# A nanobody against an FBA_2 domain-containing protein

The surface covered by this nanobody consisted of short stretches of strand and several loops, where aromatic and aliphatic side chains lay among charged ones, mostly acidic. It belonged to an FBA_2 domain-containing protein from Caenorhabditis tropicalis, and the sequence used may represent a single domain. All structures and effects on binding described here were predicted by computer, and none was measured at the bench.

Target sequence: MEKVTIYASTLDRHEIDYDFIKNFKVLVIEGVTELTIPIIQNLQNQIVHFQLYLNDFLQNPDFIVLIKNWVAKSKPIGSCFTFLCFEDESGLITILNRVRDQIEGAVAGDKCVNIPMSNSTVLKVSYEECTEIKSLIKMTVVPL

Starting nanobody: EVQLVESGGGLVQAGGSLRLSCVASGIDVRLHLMAWYRQPPGNERDWVATIYNGKTKYADSVKGRFTVSRDNAKNTLYLQMNSLEPEDTATYYCWDDINDIWGQGTLVTVSS

In silico complex, binder last:
């Protein structure tokens, strides 16, 4: 199982070598740049870890669009995006509440929101406080 | 080449104030999550405060007394320390998350 790490200091959708990175099961993106919905939508890797703080994206309607697109495309089991963010727990709960409120059929759980998909699968959107500084939002497609 | 240089430490009486500076080179402080840590004599390094994209977080022991800020024109991070107590005595370090780089530290001594 191969993993690639890329540094996103100057990434935009026209500079990304999608043909190269798609060959890896796990993509790790580090850096300081802003990522937009077209960039995130074009990533075909099974697992993507965004190791840059995406607070603005996570609070933007574009995050809801990403979730809806995953449901519409019936993303397969094992699909997983993780988003690093700089939030306390109340901020993380606010993000998840927006997902619950804006995604039809979403059901709240313990530190997560579950969104039914076709074929008895669930898109799980969850948070985790990793350190005093770092938190994660995680999107994972799992079986019911 | 990334460097962080702290300054502004010194001896101060309890109840006093100090402002620490961390001058960065090789990075843009606007774009990085940066933090202050402190190491009391004979103890481990403790987290103090973090700043990223205009948002700040503070350790409970310093909330309301310490303020982290930045001056983008000077590429400098600040820690304003008010109402200092003897337990604030430590070497204070600036840290850059992306590069995992520390400064050399600046000593703050708070006398009673």
């Amino acid at each position: 199982m191969e993993k690639v790490t890329i540094y996103a200091s100057t990434l935009d959708r026209h500079e990304i070598d999608y043909d190269f990175i798609k060959n890896f099961k796990v993509l790790v993106i580090e850096g300081v740049t802003e990522l937009t919905i077209p960039i995130i939508q074009n990533l075909q890797n099974q697992i993507v870890h965004f190791q840059l703080y995406l607070n603005d994206f996570l609070q933007n309607p574009d995050f809801i669009v990403l979730i809806k697109n995953w449901v519409a495309k019936s993303k397969p089991i094992g699909s997983c995006f993780t988003f690093l963010c700089f939030e306390d727990e109340s901020g993380l709960i606010t993000i998840l509440n927006r997902v619950r409120d804006q995604i039809e059929g979403a059901v709240a759980g313990d530190k997560c929101v579950n969104i039914p998909m076709s074929n008895s699968t669930v898109l799980k959107v969850s948070y985790e406080e990793c350190t005093e500084i770092k938190s994660l939002i995680k999107m994972t497609v799992v079986p019911l | 080449e990334v460097q962080l240089v702290e300054s502004g430490g010194g001896l101060v009486q309890a109840g006093g104030s100090l402002r620490l500076s961390c001058v960065a080179s090789g990075i843009d402080v606007r774009l990085h999550l940066m933090a202050w840590y402190r190491q009391p004599p004979g103890n481990e390094r403790d987290w103090v405060a973090t700043i990223y994209n205009g948002k700040t977080k503070y350790a409970d022991s310093v909330k309301g007394r310490f303020t982290v800020s930045r001056d983008n024109a000077k590429n400098t991070l600040y820690l304003q320390m008010n109402s200092l107590e003897p337990e604030d005595t430590a070497t204070y370090y600036c840290w850059d998350d992306i590069n995992d780089i520390w400064g050399q530290g600046t000593l703050v001594t708070v006398s009673s």

Residues are numbered sequentially along each chain, without an antibody numbering scheme. Every change was made in the binder, and each variant was built from and compared with the current lead, the best design up to that point.

## 1. T50Y

T50Y, in CDR2, scored below the starting design. The threonine had rested against target F86, whereas the tyrosine variant could not be placed reliably on the target. The much larger ring may have lacked room there.

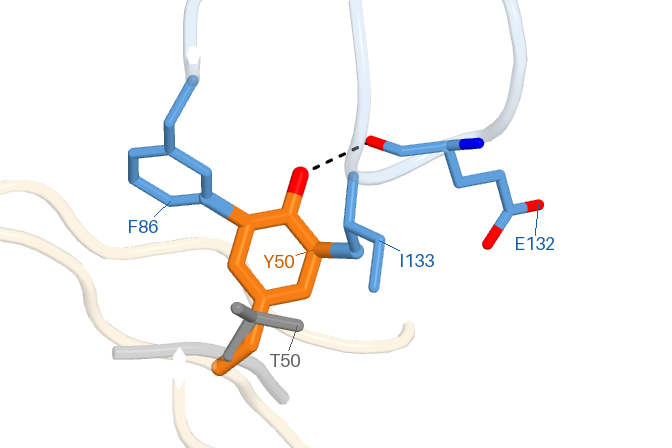
T50Y is shown beside target F86, E132 and I133, with the old side chain gray, the new one orange and target residues blue. Only one of the repeated predictions is pictured each time, with dashes for its possible hydrogen bonds; a bond that most other predictions lack is treated as absent in the text.

## 2. Y52F/K55F

The CDR2 pair Y52F/K55F scored far below the starting design. Binder Y52 had lain against target Y53 and F86 and hydrogen-bonded to the backbone of the former. Binder K55 had touched target F86 and formed a salt bridge with target E87.

The phenylalanines removed both a hydroxyl and a positive charge, and no dependable complex emerged. Either loss could have mattered.

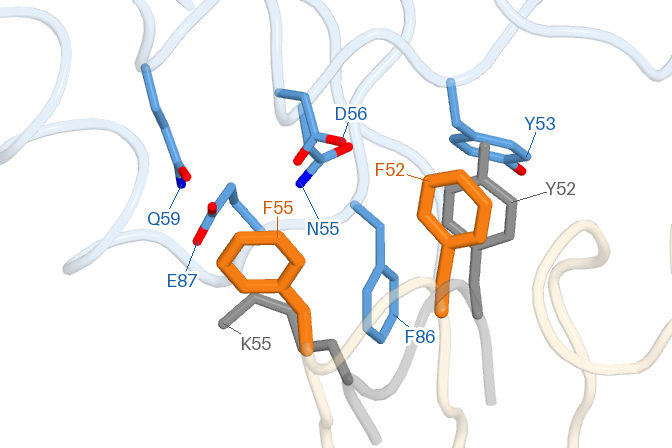
Y52F/K55F is shown with nearby target residues, including Y53, F86 and E87.

## 3. Y52S/N53I

With Y52S/N53I, also in CDR2, the design scored far below the start. Serine lacked the ring that had met target Y53 and F86, while isoleucine replaced an asparagine that only grazed target D56. The binding geometry became uncertain, and the effects of the two changes could not be separated.

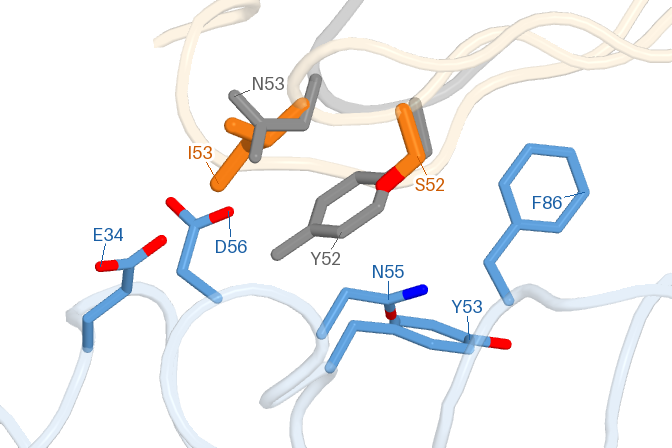
Y52S/N53I appears among target E34, Y53, N55, D56 and F86.

## 4. T50N/D97P

T50N/D97P scored far below the starting design. Binder D97, in CDR3, had made a hydrogen bond to target Y53 and a salt bridge to target K134. Proline could supply neither and restricts the backbone, while asparagine put a more polar group at the position facing target F86. Without a trustworthy model of the complex, both explanations remained open.

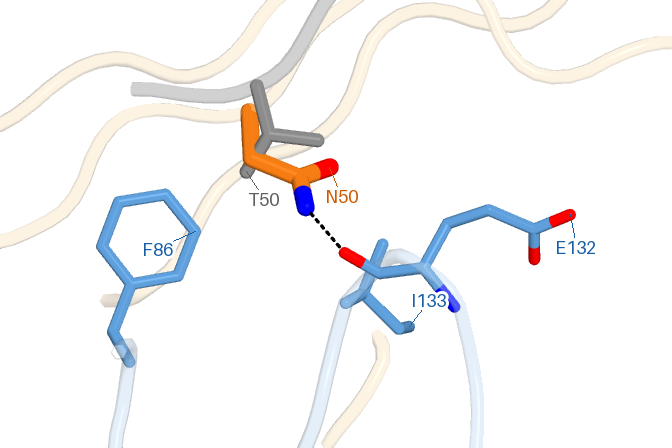
The T50N change is drawn with target F86, E132 and I133.

## 5. L31F/Y52S

The variant L31F/Y52S scored below the start. Binder L31, in CDR1, had only brushed target V32, and serine again removed the bulk that binder Y52 set against target Y53 and F86. Lost packing was a plausible cause, but it was not isolated, and the variant had no well-defined placement.

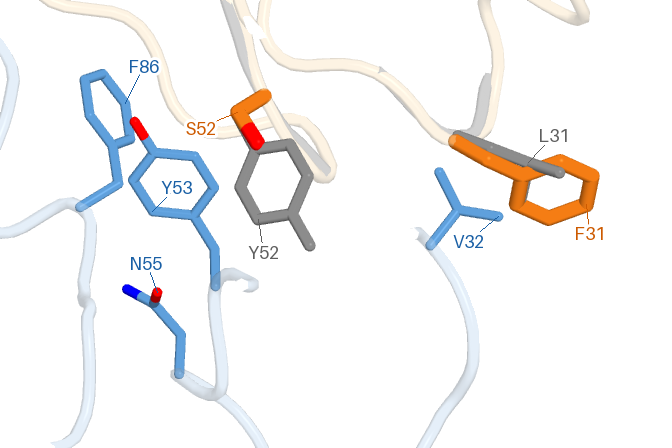
L31F/Y52S is laid onto the earlier design's pose, beside target V32, Y53, N55 and F86.

## 6. N53R

N53R scored above the starting design and became the current lead. Where the CDR2 asparagine had scarcely reached target D56, the longer, positively charged arginine formed a salt bridge with target E34. Binder W95 also came into contact with target I133. A basic side chain appeared to suit this acidic part of the surface.

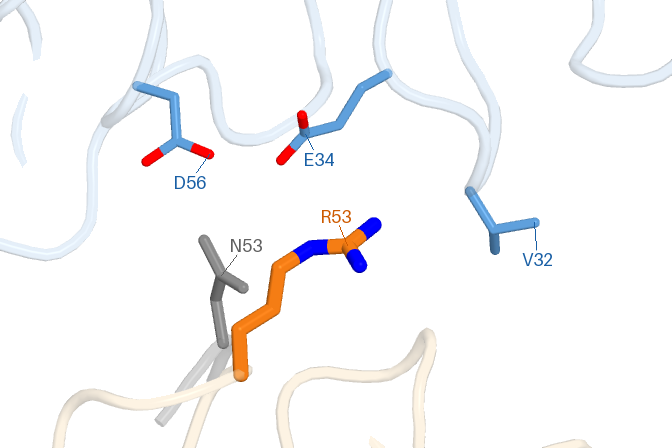
N53R is shown with target V32, E34 and D56.

## 7. L31I

L31I scored about level with the current lead and was not kept. In that lead, binder L31 had no consistent partner, whereas isoleucine settled against target V32. The added hydrophobic contact brought no evident advantage.

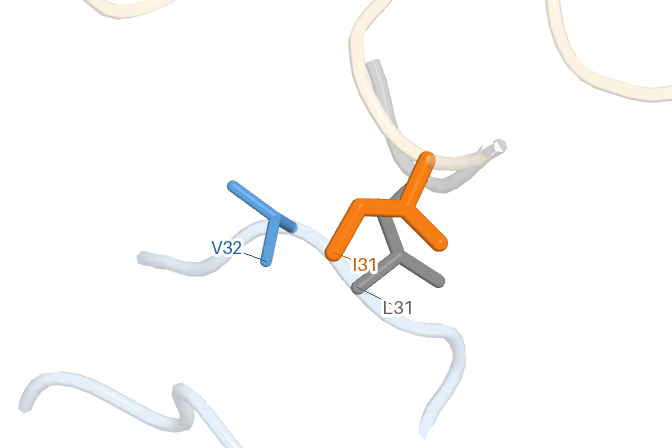
L31I is drawn next to target V32.

## 8. R53L

The change R53L scored far below the current lead. Leucine could not maintain the salt bridge to target E34, and the nanobody no longer had a convincing position on the target. This supported the inference that charge or reach served this lead better here than hydrophobic bulk.

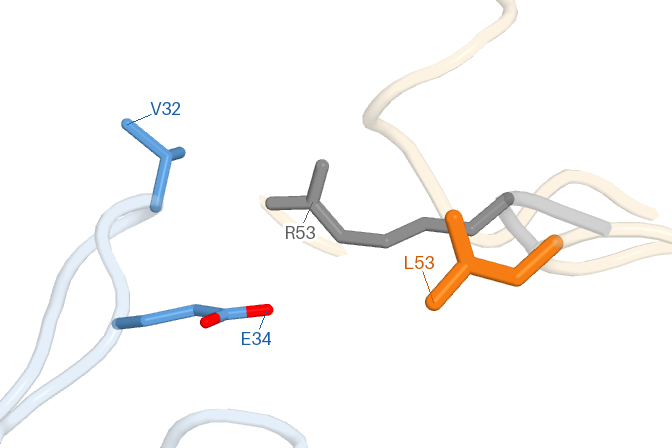
R53L appears beside target V32 and E34.

## 9. Y52L

Y52L scored roughly even with the current lead, so tyrosine stayed. Leucine lay against target Y53 and F86, as tyrosine did in this lead, where the earlier backbone hydrogen bond was no longer seen. Hydrophobic bulk seemed sufficient at binder position 52, even without an aromatic ring.

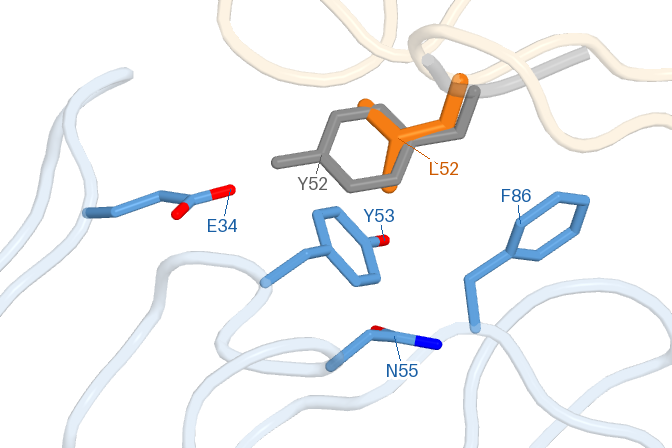
Y52L is shown among target E34, Y53, N55 and F86.

## 10. T50A

T50A scored above the current lead and was carried forward with N53R. Alanine kept the threonine's contacts with target F86 and I133. Binder K57 gained a hydrogen bond to the backbone of target I133, while binder W95 lost its contact with that residue.

The smaller side chain may have let CDR2 sit closer to the target, a reading consistent with the lower standing of the tyrosine and asparagine variants.

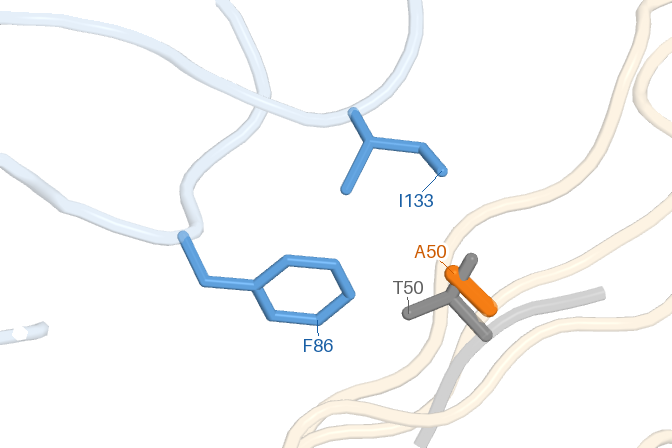
T50A is drawn with target F86 and I133.

## 11. L33H

L33H, in CDR1, scored far below the current lead. Like leucine, histidine touched target Y53, F86 and I133, and it added a hydrogen bond to target Y53. Binder W95 regained its contact with target I133, but binder K57 lost its bond to that residue's backbone.

These exchanges hardly explained so large a drop. A polar ring may have been costly to bury in this hydrophobic cluster, despite its hydrogen bond.

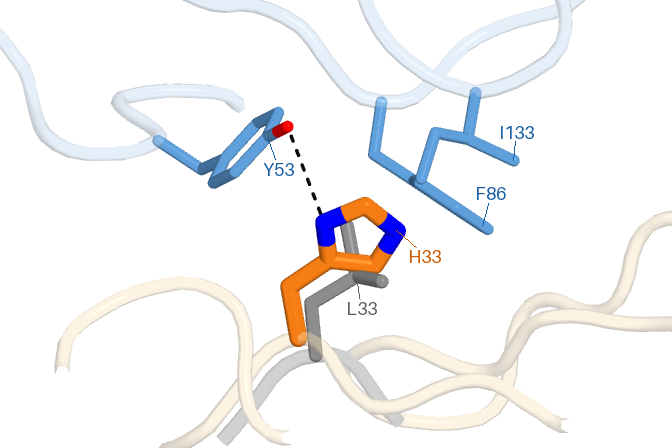
L33H appears with target Y53, F86 and I133.

## 12. K57W/D97L

Together, K57W/D97L scored far below the current lead. Binder K57, in CDR2, had lain along target F86 and E87 and hydrogen-bonded to the backbones of target E87, E132 and I133. Binder D97 had engaged target Y53 and K134.

With both charged residues replaced by hydrophobic ones, no reliable arrangement was predicted. Loss of the polar contacts was a likely cause, though each change's share was unknown.

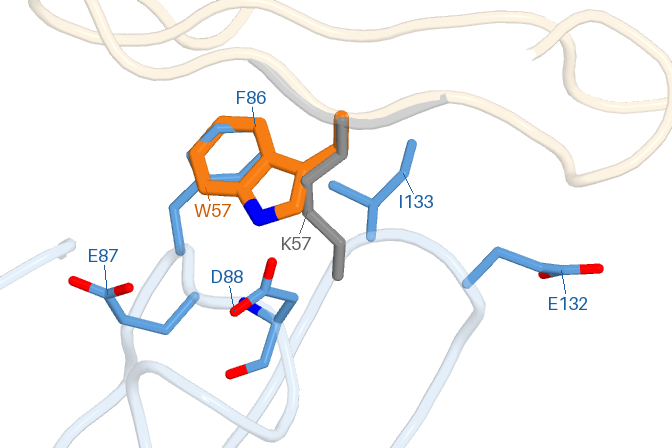
K57W is shown with the variant laid onto the earlier design's pose, near target F86, E87, D88, E132 and I133.

## 13. T56S/D97I

T56S/D97I scored below the current lead. At CDR2 position 56, serine skimmed target F86 as threonine had. Isoleucine at binder position 97 exchanged the bonds to target Y53 and K134 for contact with target I133.

Binder Y52 picked up target N55, but binder W47 and A50 lost touch with target I133, and binder K57 lost its bond to that backbone. The contacts pointed toward D97I as the cause, although it was not tested alone.

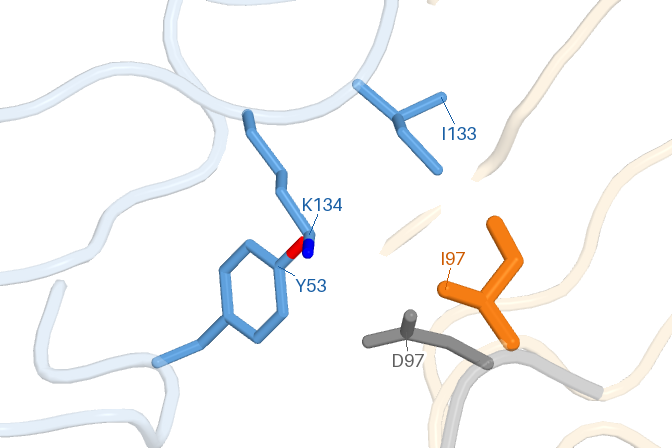
The D97I change is drawn beside target Y53, I133 and K134.

## 14. K57R/I98Y

K57R/I98Y scored above the current lead, and both changes joined T50A and N53R. Arginine kept the packing against target F86 and E87 and extended it to target D88. It retained hydrogen bonds to the backbones of target E132 and I133, though not E87. In CDR3, tyrosine covered target G31 as well as V32, which isoleucine had already touched.

Broader coverage by either side chain could have explained the gain. It came even though binder R53 lost its salt bridge to target E34.

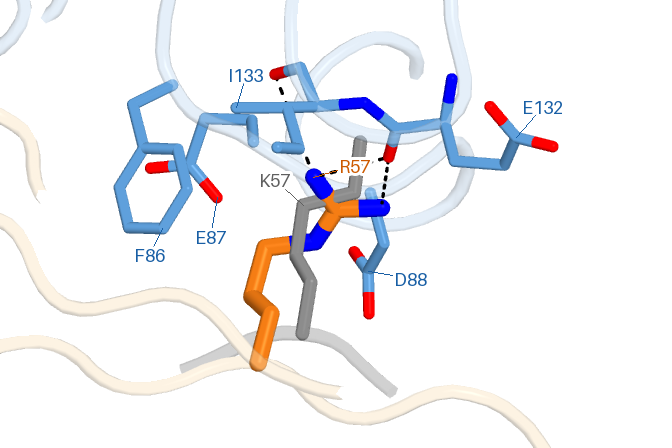
The K57R change is shown with target F86, E87, D88, E132 and I133.

## 15. D97K

The charge reversal D97K scored below the current lead. Lysine lay against target Y53 and I133 but lost the aspartate's hydrogen bond and salt bridge, and its charge was probably unwelcome near target K134. Binder Y52 gained contact with target N55. Meanwhile binder L31 parted from target V32, and binder Y37 and A50 from target I133.

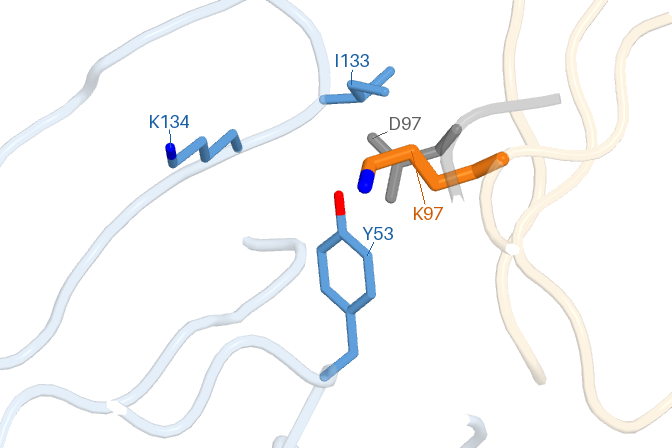
D97K appears beside target Y53, I133 and K134.

## 16. D97S

With D97S, the design scored below the current lead. Serine made no lasting contact with the target, and binder L33, Y37 and A50 all lost their packing against target I133. Binder R53 recovered its salt bridge to target E34 and binder Y98 reached target Y7, without making up the difference.

Because a small neutral replacement also fell short, the aspartate's own bonds to target Y53 and K134 seemed to be what mattered.

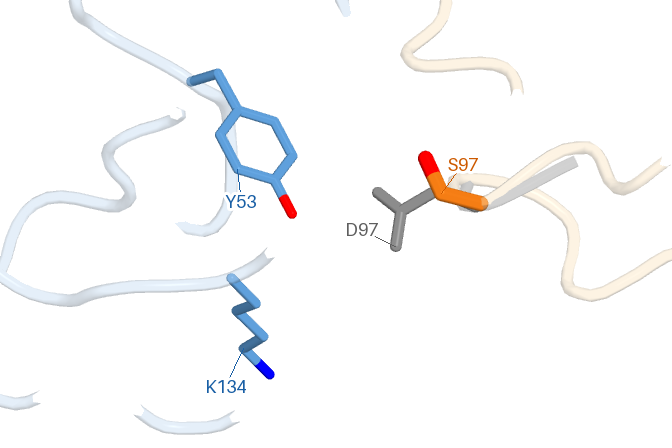
D97S is drawn with target Y53 and K134.

## 17. L33Y

L33Y scored far below the current lead. Tyrosine preserved the contacts with target Y53, F86 and I133 and added a hydrogen bond to the I133 backbone, while binder Y98 gained target Y7. However, binder W47 lost its packing against target E132, as did binder K55 and R57 against target E87.

As with histidine, a new hydrogen bond accompanied a large decline. A rigid ring bearing a polar group may have fitted this position poorly and disturbed the surrounding contacts.

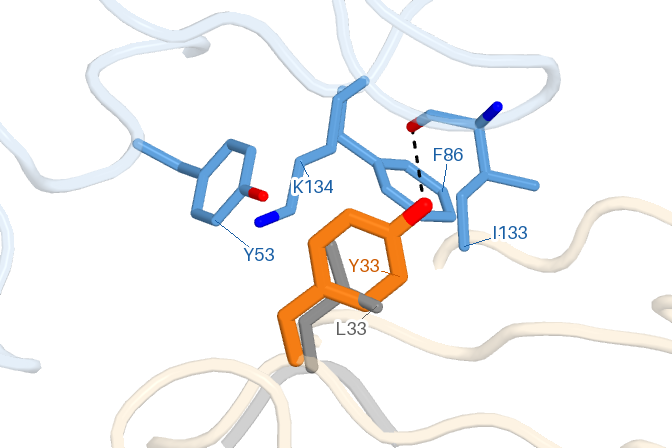
L33Y is shown among target Y53, F86, I133 and K134.

## The final design

The best design was variant 14, carrying T50A/N53R/K57R/I98Y. It scored far above the starting nanobody, and its interface was predicted with confidence.

Final nanobody: EVQLVESGGGLVQAGGSLRLSCVASGIDVRLHLMAWYRQPPGNERDWVAAIYRGKTRYADSVKGRFTVSRDNAKNTLYLQMNSLEPEDTATYYCWDDYNDIWGQGTLVTVSS

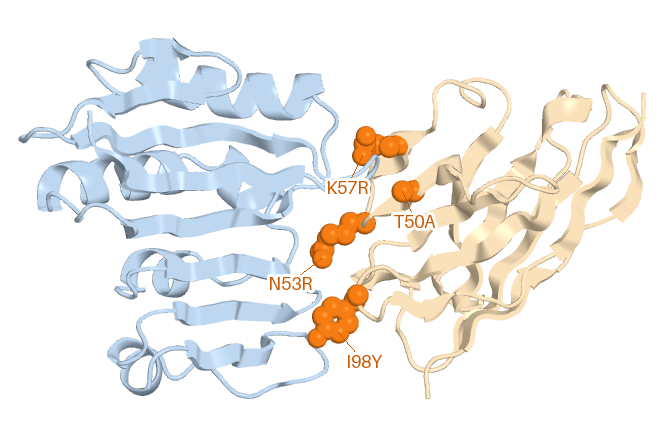
The whole final complex is shown with the target pale blue, the binder pale orange and the side chains that differ from the start as orange spheres.

## What the predictions favored

The modelled interface centered on target Y53, F86 and I133. Binder L33, A50 and Y52 covered this cluster, supported at I133 by framework Y37 and W47 and by CDR3 W95. The predictions favored leucine at binder position 33, a small side chain at 50 and hydrophobic bulk at 52, where leucine did about as well as tyrosine.

Around that center, they favored aspartate at binder position 97, facing target Y53 and K134, and basic side chains in CDR2. Binder K55 paired with target E87, and binder R57 bonded to the backbone of target E132 and I133. Arginine at 57 and tyrosine at 98, over target G31 and V32, were favored as a pair. Arginine was the best residue tried at binder position 53, although its salt bridge was absent from the final model.

The predictions disfavored polar rings at binder position 33, a large residue at 50, leucine at 53 and every variant that replaced D97. An extra contact was not enough to improve predicted binding, particularly when established contacts were lost with it.